The target is nucleoside diphosphate kinase from Desulforapulum autotrophicum.

Target sequence: MERTLSIIKPDGVKKNLIGEVVKRFQDQGIHIAALKMMQLTQKQAQGFYAVHRERPFFNSLTEFMTSGPIVVMVLEGDDVIAKNRKLMGATNFKEAEEGTIRRDFATDIEKNVVHGSDAPETAAFEIGYFFNDMEIVG

Starting nanobody, numbered sequentially along the chain: QVQLVESGGGLVQAGGSLRLSCVVSGSFKDAYYIGWYRQAPGKQRELVAAISLGGTTYYVDSVKGRFTISKDNAKKTVYLQMNSLKPEDTADYFCNLEKYELPTPDVWGQGTQVTVSS

Co-folded model of the target and the binder:
């Protein structure tokens, strides 16, 4: 039973896509084991993205992720890391496959609607960053 | 799998030009920027230039006006045109596929050596 972290980013929330994204997960048989809405502080965003501190995009990424509320979710299912990333589509929305979230709704490479963990070890870190065990209800 | 193979390095006199190529095999779907880094002996690797899949470019100040990064999507190739070369440009040059927001490691090529003689 694999888990991944999903985030609906500030642009996705602003575009009223919370329901659409949740529906696409459920249509694929993905179980949502935890879900909450939050406003990141700058320190919280910097901590989450600390591995990128030296990257040229670090400041714009943390400014973006604090620019409005987000929805964070724990997704659960077989191969759910890969399934979620397939549903999200490529980072460049113009190259994303038809029917993916980014192809349908993203308008920018950086403001790209959704985040999903890219590997099991990074999923474990990301889930623990946002949720304690009592908040993951299964 | 994504692999990067650099070519085009060599020995050149100061004031000369070289064109580096980075051929990308595999999918670009996680790519944010494809860039050139360089590392002189005993020094840390530093960014030189980068280009996004949408064509946005970035250059470090020391190469602005002298170096040009470009891409050919059909050939899956990123180029670094290096003009007005100086001895301080001597380094191993590495191609890098930079991922956006993703914590798994970037993809690096094996490097190509550029030597600029005075």
């Amino acid at each position: 039973m694999e888990r991944t972290l999903s985030i609906i980013k500030p642009d996705g929330v602003k575009k009223n896509l919370i329901g659409e994204v949740v529906k696409r997960f459920q249509d694929q048989g993905i179980h949502i084991a935890a879900l909450k809405m939050m406003q990141l502080t700058q320190k919280q965003a910097q901590g989450f993205y600390a591995v990128h501190r030296e990257r040229p995009f670090f400041n714009s990424l943390t400014e973006f992720m604090t620019s409005g509320p987000i929805v964070v979710m724990v997704l659960e299912g077989d191969d759910v890391i890969a399934k979620n990333r397939k549903l999200m589509g490529a980072t460049n929305f113009k190259e994303a496959e038809e029917g993916t979230i980014r192809r349908d709704f993203a308008t920018d490479i950086e403001k790209n609607v959704v985040h999903g963990s890219d590997a099991p070890e990074t999923a474990a870190f990301e889930i623990g960053y946002f949720f304690n065990d009592m908040e993951i209800v299964g | 799998q994504v692999q990067l193979v650099e070519s085009g390095g060599g020995l050149v006199q100061a004031g000369g030009s070289l064109r580096l190529s980075c051929v990308v095999s595999g999918s670009f779907k996680d790519a944010y920027y494809i860039g050139w880094y360089r590392q002189a002996p005993g020094k840390q690797r530093e960014l030189v230039a980068a280009i996004s899949l949408g064509g946005t470019t970035y250059y470090v100040d020391s190469v602005k006006g002298r170096f040009t990064i470009s891409k050919d999507n059909a050939k899956k190739t990123v180029y670094l045109q290096m003009n007005s070369l100086k001895p301080e440009d001597t380094a191993d040059y590495f191609c890098n596929l930079e991922k956006y927001e993703l914590p798994t490691p970037d993809v690096w090529g094996q490097g190509t050596q550029v030597t600029v003689s005075s």

Every structure and outcome here is a computed prediction, and none rests on a binding measurement.

What happens when the starting nanobody takes A31R in CDR1 and L53F in CDR2?

Result: Predicted affinity decreases. Both side chains grow, one gaining a positive charge and the other an aromatic ring. Neither the start nor this variant settles into a reliable pose, so no contacts can explain the drop. The start remains the current lead.

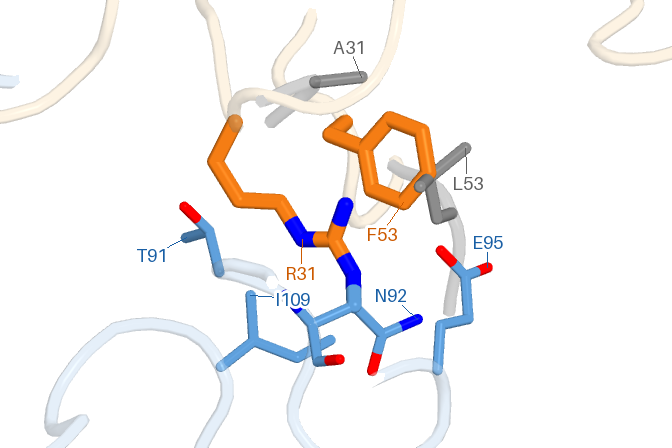
A31R and L53F near target T91, N92, E95 and I109, with old side chains in gray, new ones in orange and target residues in blue. Each close-up shows one of several predicted models, with close polar atoms joined by dashes; the text goes by what most predictions agree on, which may be fewer bonds.

What does L53N do on its own?

Result: Computed binding goes down. Asparagine is close to leucine in size but polar. The placement of the nanobody is still uncertain, and the substitution is dropped.

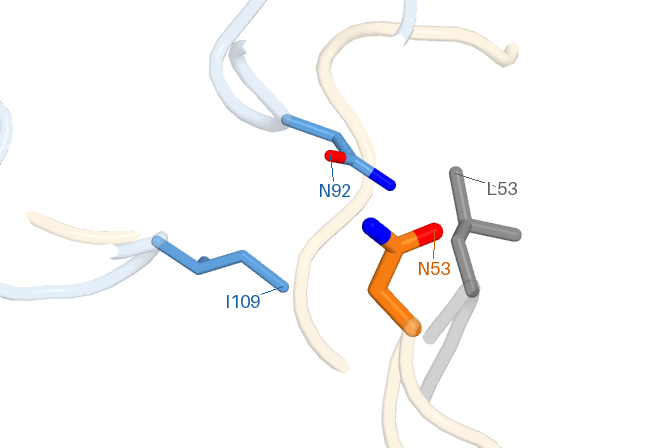
L53N beside target N92 and I109.

And L53I, at the same position?

Result: This substitution is expected to enhance affinity. A confident pose appears for the first time, with the binder's I53 resting against target loop residues N92 and I109. Isoleucine is as hydrophobic as leucine but branches closer to the backbone, so the gain may come from shape. This design becomes the current lead.

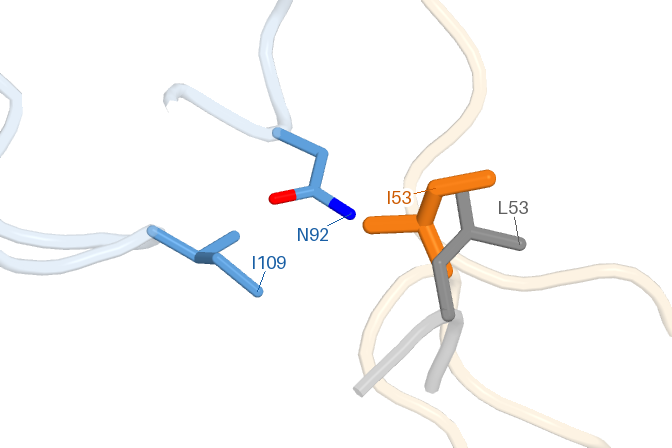
L53I with target N92 and I109.

How does Y32R in CDR1 fare?

Result: It is expected to hurt binding. In the current lead, the binder's Y32 lies against target F57, I109 and E110 and hydrogen bonds to E110. Arginine could in principle pair with that glutamate, but the model can no longer place the nanobody reliably. A flexible, charged chain is probably a poor replacement for a ring beside two hydrophobic residues.

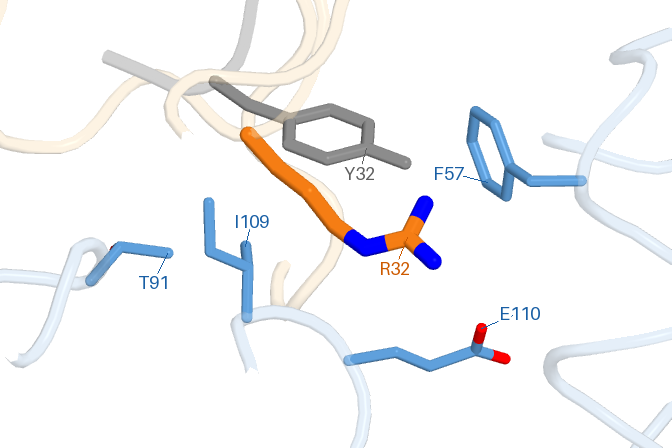
Y32R among target F57, T91, I109 and E110.

What about Y32F, which removes only the hydroxyl?

Result: Predicted affinity decreases. Phenylalanine touches the same target residues, F57, I109 and E110, but cannot make the hydrogen bond to E110. Together, the substitutions at this position suggest that the ring holds the pose and the hydroxyl adds to the fit. Y32 stays.

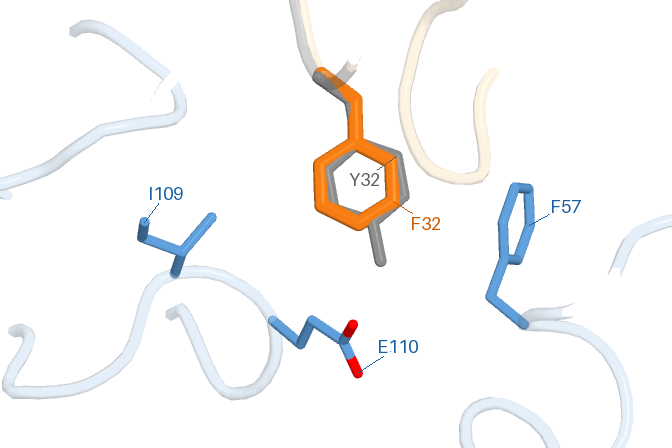
Y32F against target F57, I109 and E110.

What comes of P103R in CDR3?

Result: Computed binding goes up sharply. The proline touched only target T122. Arginine extends along the helical residues F48, T122, F125 and E126, forms a salt bridge with E126 and hydrogen bonds to the backbone of F48. The site appears to suit a long side chain that offers both packing surface and a positive tip. Elsewhere, binder K29 gains a hydrogen bond to the backbone of target R85, while binder E101 loses its packing against target Y49. R103 joins I53 in the current lead.

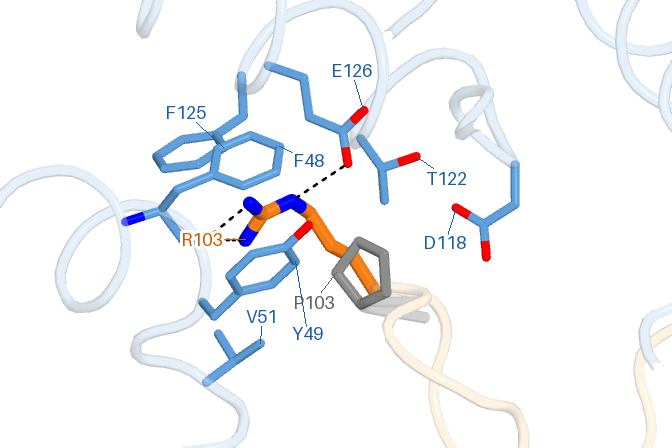
P103R with target F48, T122, F125 and E126.

How does CDR2 respond to G54E?

Result: The substitution is expected to reduce affinity. Glycine only grazes target N92 and I109, and glutamate leans on I109 without finding a charged partner. Some contacts form elsewhere, including binder Y33 against target P56, but hydrogen bonds from binder K29 to target R85 and from binder N73 to target E95 disappear. An unpaired charge beside a hydrophobic residue may be the cost, and G54 is kept.

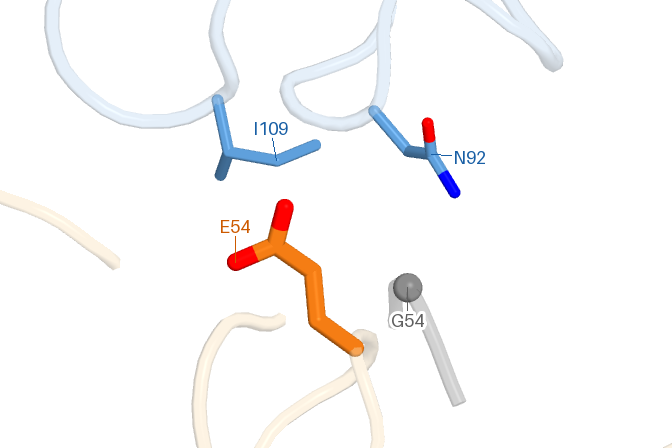
G54E next to target N92 and I109.

What is the effect of E98M in CDR3?

Result: Predicted affinity decreases. The binder's E98 forms a salt bridge with target R55. Methionine gives that up and spreads over R55, P56 and F57, and the pose shifts. Binder Y33 now reaches target P56 and F57, but binder Y100 leaves F57, and the binder's K29 and N73 hydrogen bonds are lost. In this setting the added packing does not seem to cover the losses, so the current lead is unchanged.

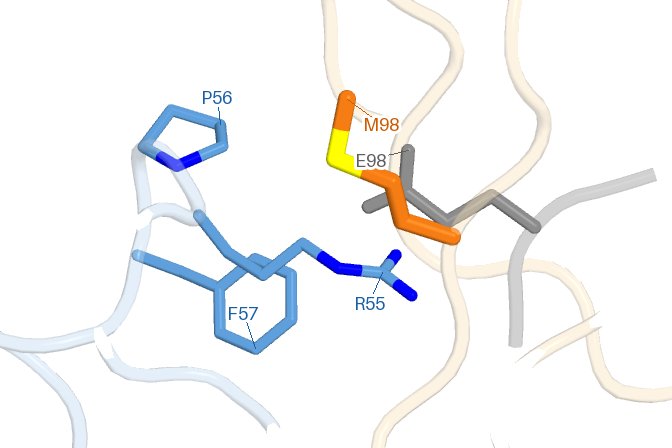
E98M beside target R55, P56 and F57.

What does L102E do further along CDR3?

Result: Computed binding goes down steeply. The binder's L102 packs against target R85 and D118, and its backbone hydrogen bonds to target H52. Glutamate trades these contacts for a salt bridge with R85, while sitting close to the like charge of D118. Binder K29 also rearranges, losing backbone hydrogen bonds around target T91 and gaining one with N92. Repulsion and lost contacts may outweigh the new bridge here, and the substitution is set aside.

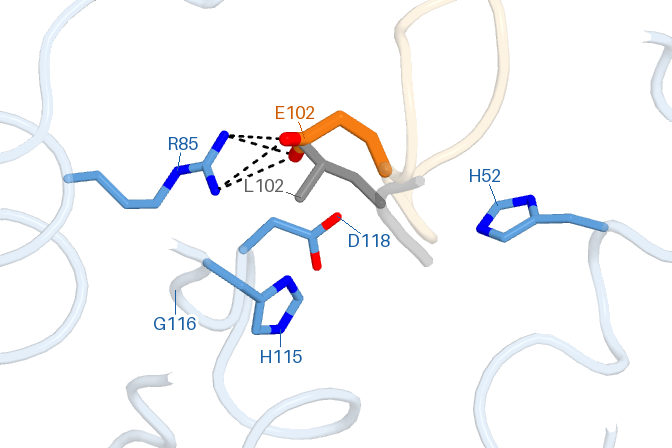
L102E with target H52, R85 and D118.

What follows from combining L102Y with R103P?

Result: The pair is expected to reduce affinity greatly, and no dependable pose remains. Tyrosine brings a bulky ring to the leucine's place by target R85 and D118, while proline removes the arginine that pairs with target E126. Undoing the earlier gain at 103 probably matters, but the tyrosine's share cannot be separated out.

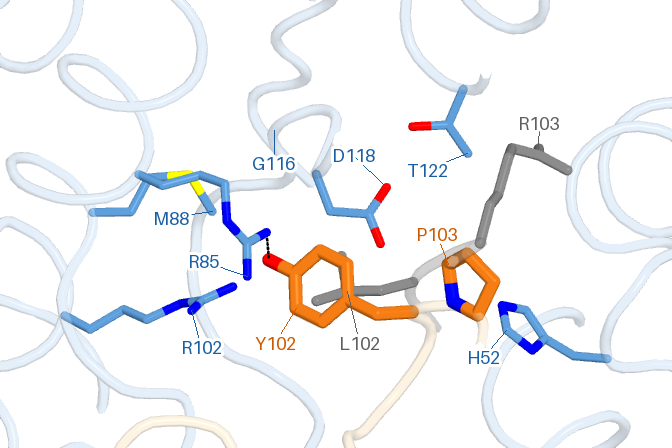
L102Y and R103P near target H52, R85, D118 and T122.

How do E101T and T104Y fare together in CDR3?

Result: Predicted affinity decreases greatly, and the binding mode becomes uncertain. In the current lead, binder E101 forms a salt bridge with target K9 and hydrogen bonds to Y49 and H115. Binder T104 hydrogen bonds to target D118 through both backbone and side chain. Threonine at 101 is short and uncharged, and tyrosine at 104 is much larger than the residue it replaces, so either could be responsible.

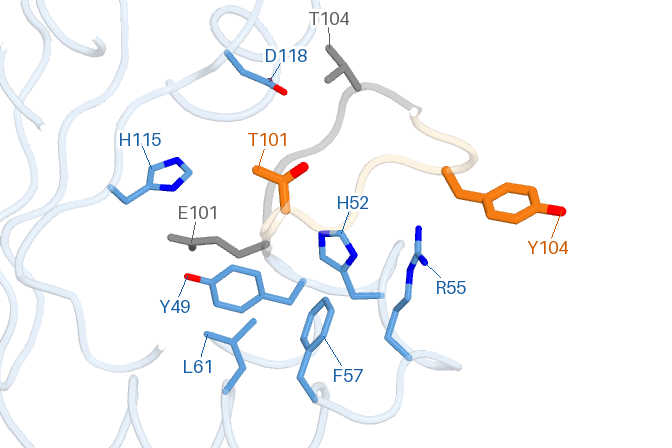
E101T and T104Y, laid onto the earlier design's pose, with target Y49, H52, H115 and D118.

What about I53Y paired with E101I?

Result: Computed binding goes down by a wide margin, with no trustworthy pose. Isoleucine at 101 cannot supply the charge or side-chain hydrogen bonds that glutamate offers target K9, Y49 and H115. Tyrosine at 53 may also be too large for the spot by target N92 and I109. This round does not tell the two effects apart.

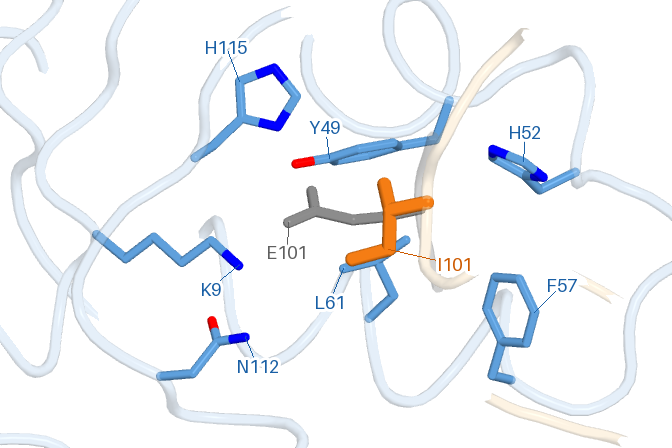
E101I among target K9, Y49, H52 and H115.

What happens with D30W in CDR1 and T104H in CDR3?

Result: These substitutions are expected to hurt binding badly, and the model loses confidence in the pose. Tryptophan removes the salt bridge between binder D30 and target R85, while histidine replaces the small hydroxyl group that bonds to target D118. Both put a ring where a compact polar residue had a partner, though neither is tested alone.

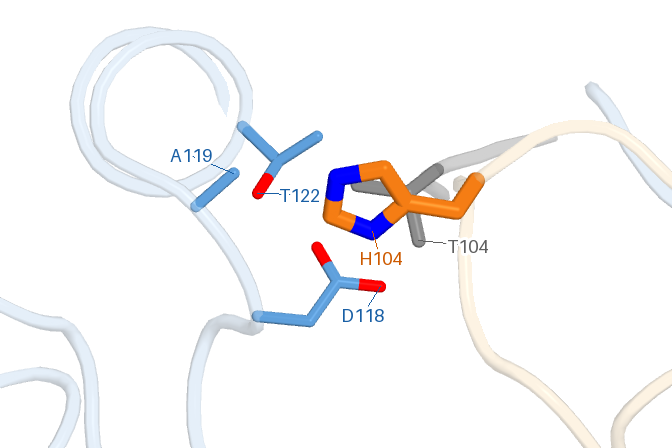
T104H near target D118, A119 and T122.

And if I53N is combined with E101T?

Result: Predicted affinity again decreases sharply, without a well-defined pose. The binder loses both its hydrophobic side chain against target I109 and its charge opposite target K9. Every variant replacing E101 has fared very poorly, which suggests that it is an anchor, although each carried a second substitution. The current lead is still the start plus L53I and P103R.

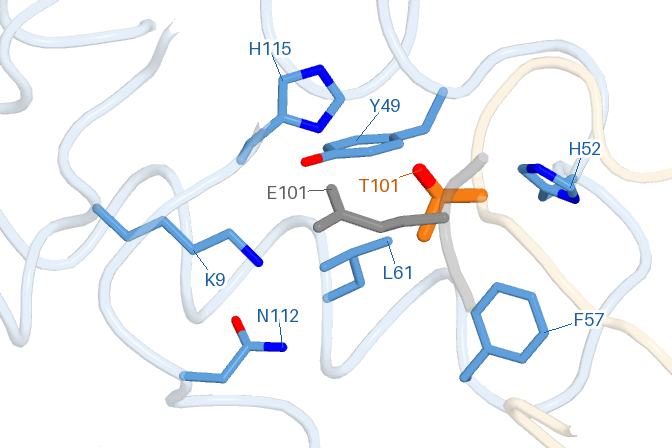
E101T with target K9, Y49, H52 and H115.

What do E98M and L102E do when made together?

Result: Computed binding goes up, even though each substitution alone lowered it. Binder M98 lies on target R55 and P56, and binder E102 bridges to target R85, still close to D118. Binder Y33 gains packing on target P56 and F57, and binder K29 exchanges contacts around target R85, A90 and T91 for packing on E95.

These contacts largely resemble those of the single substitutions and do not explain the reversal. One possibility is charge balance, since the pair moves a negative charge along CDR3 and leaves the net charge as it was. Both substitutions are carried into the current lead.

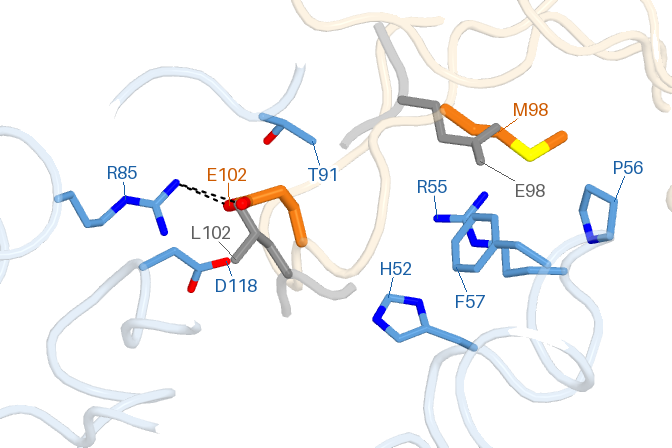
E98M and L102E with target R55, P56, R85 and D118.

How does that design take M98F with R103K?

Result: A large decrease in affinity is predicted. Phenylalanine at 98 adds target F57 to the methionine's contacts, while binder Y32 loses its packing on F57 and I109. Lysine at 103 keeps the salt bridge to target E126 and the hydrogen bond to the F48 backbone. It picks up V51 but no longer packs against F125 or E126. The new ring may displace Y32, or lysine may fill its site less well than arginine, and the pair leaves both readings open.

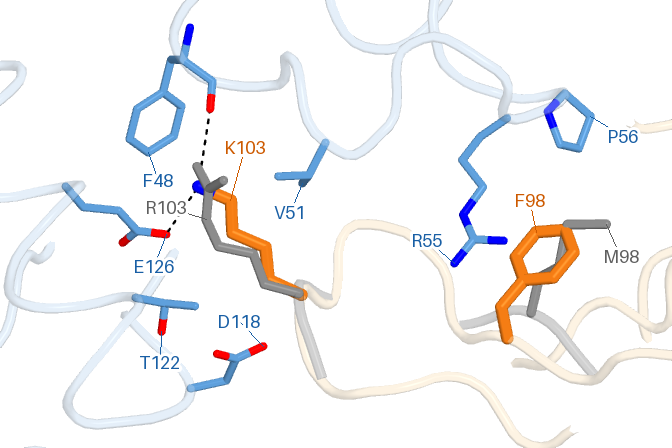
M98F and R103K with target F48, R55, P56, T122 and E126.

What does R103P do by itself?

Result: Computed binding goes down heavily. Proline merely touches target D118. The salt bridge to E126, the hydrogen bond to F48 and the packing along T122 and F125 all vanish. Proline also lacks the backbone NH that could donate a hydrogen bond to D118. Nearby, binder Y100 and E101 lose packing on target L61 and H115, respectively. This mirrors the earlier gain from P103R and singles out the arginine as a major contributor.

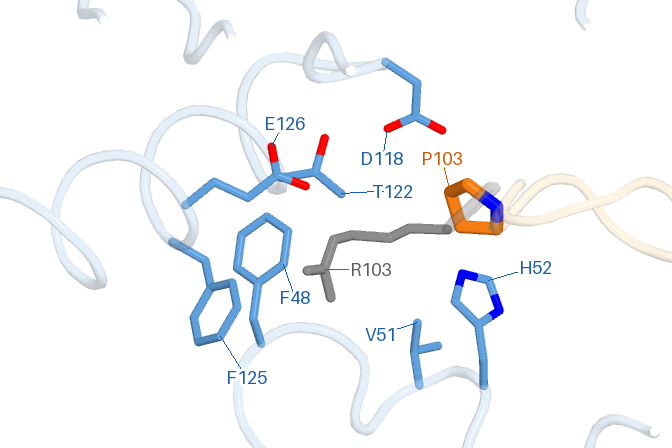
R103P beside target F48, D118, T122, F125 and E126.

What is the effect of M98L?

Result: It is expected to reduce affinity. Leucine meets the same target residues as methionine, R55 and P56, so the contacts offer no clear reason. Methionine's unbranched, flexible chain may simply follow this loop more closely. M98 is retained.

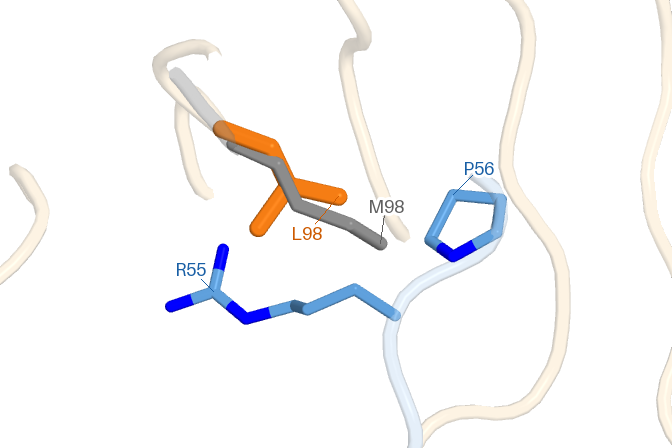
M98L against target R55 and P56.

The best design overall carries L53I, E98M, L102E and P103R. It has a confident modelled interface, and its predicted binding is far better than that of the start.

Final sequence: QVQLVESGGGLVQAGGSLRLSCVVSGSFKDAYYIGWYRQAPGKQRELVAAISIGGTTYYVDSVKGRFTISKDNAKKTVYLQMNSLKPEDTADYFCNLMKYEERTPDVWGQGTQVTVSS

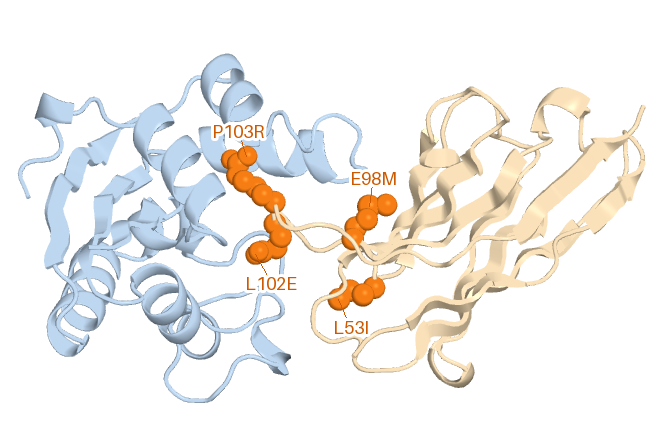
The final complex, with the target in pale blue, the binder in pale orange and side chains that differ from the start as orange spheres.

For this target, the predictions favor a CDR3 whose charges meet specific partners. The clearest preference is arginine at binder position 103, long enough to lie along target T122 and F125 while engaging E126 and the F48 backbone. Glutamate at 101 meets target K9, Y49 and H115, and a small threonine at 104 sits against D118, although the evidence for both comes from paired substitutions. Binder D106 adds a salt bridge to target R55. Methionine at 98, on target R55 and P56, and glutamate at 102, opposite target R85, are favored only as a pair.

Around these, the models favor aromatic and hydrophobic packing on target P56, F57, L61 and I109, supplied by binder Y32, Y33, I53, Y58 and Y100. Position 32 does best with tyrosine, whose hydroxyl reaches target E110, and position 53 with isoleucine.

The predictions argue against proline at 103, arginine or phenylalanine at 32, glutamate at 54 and leucine at 98. With less certainty, they also discourage removing the charge at 101 or placing bulky rings at 53 and 104.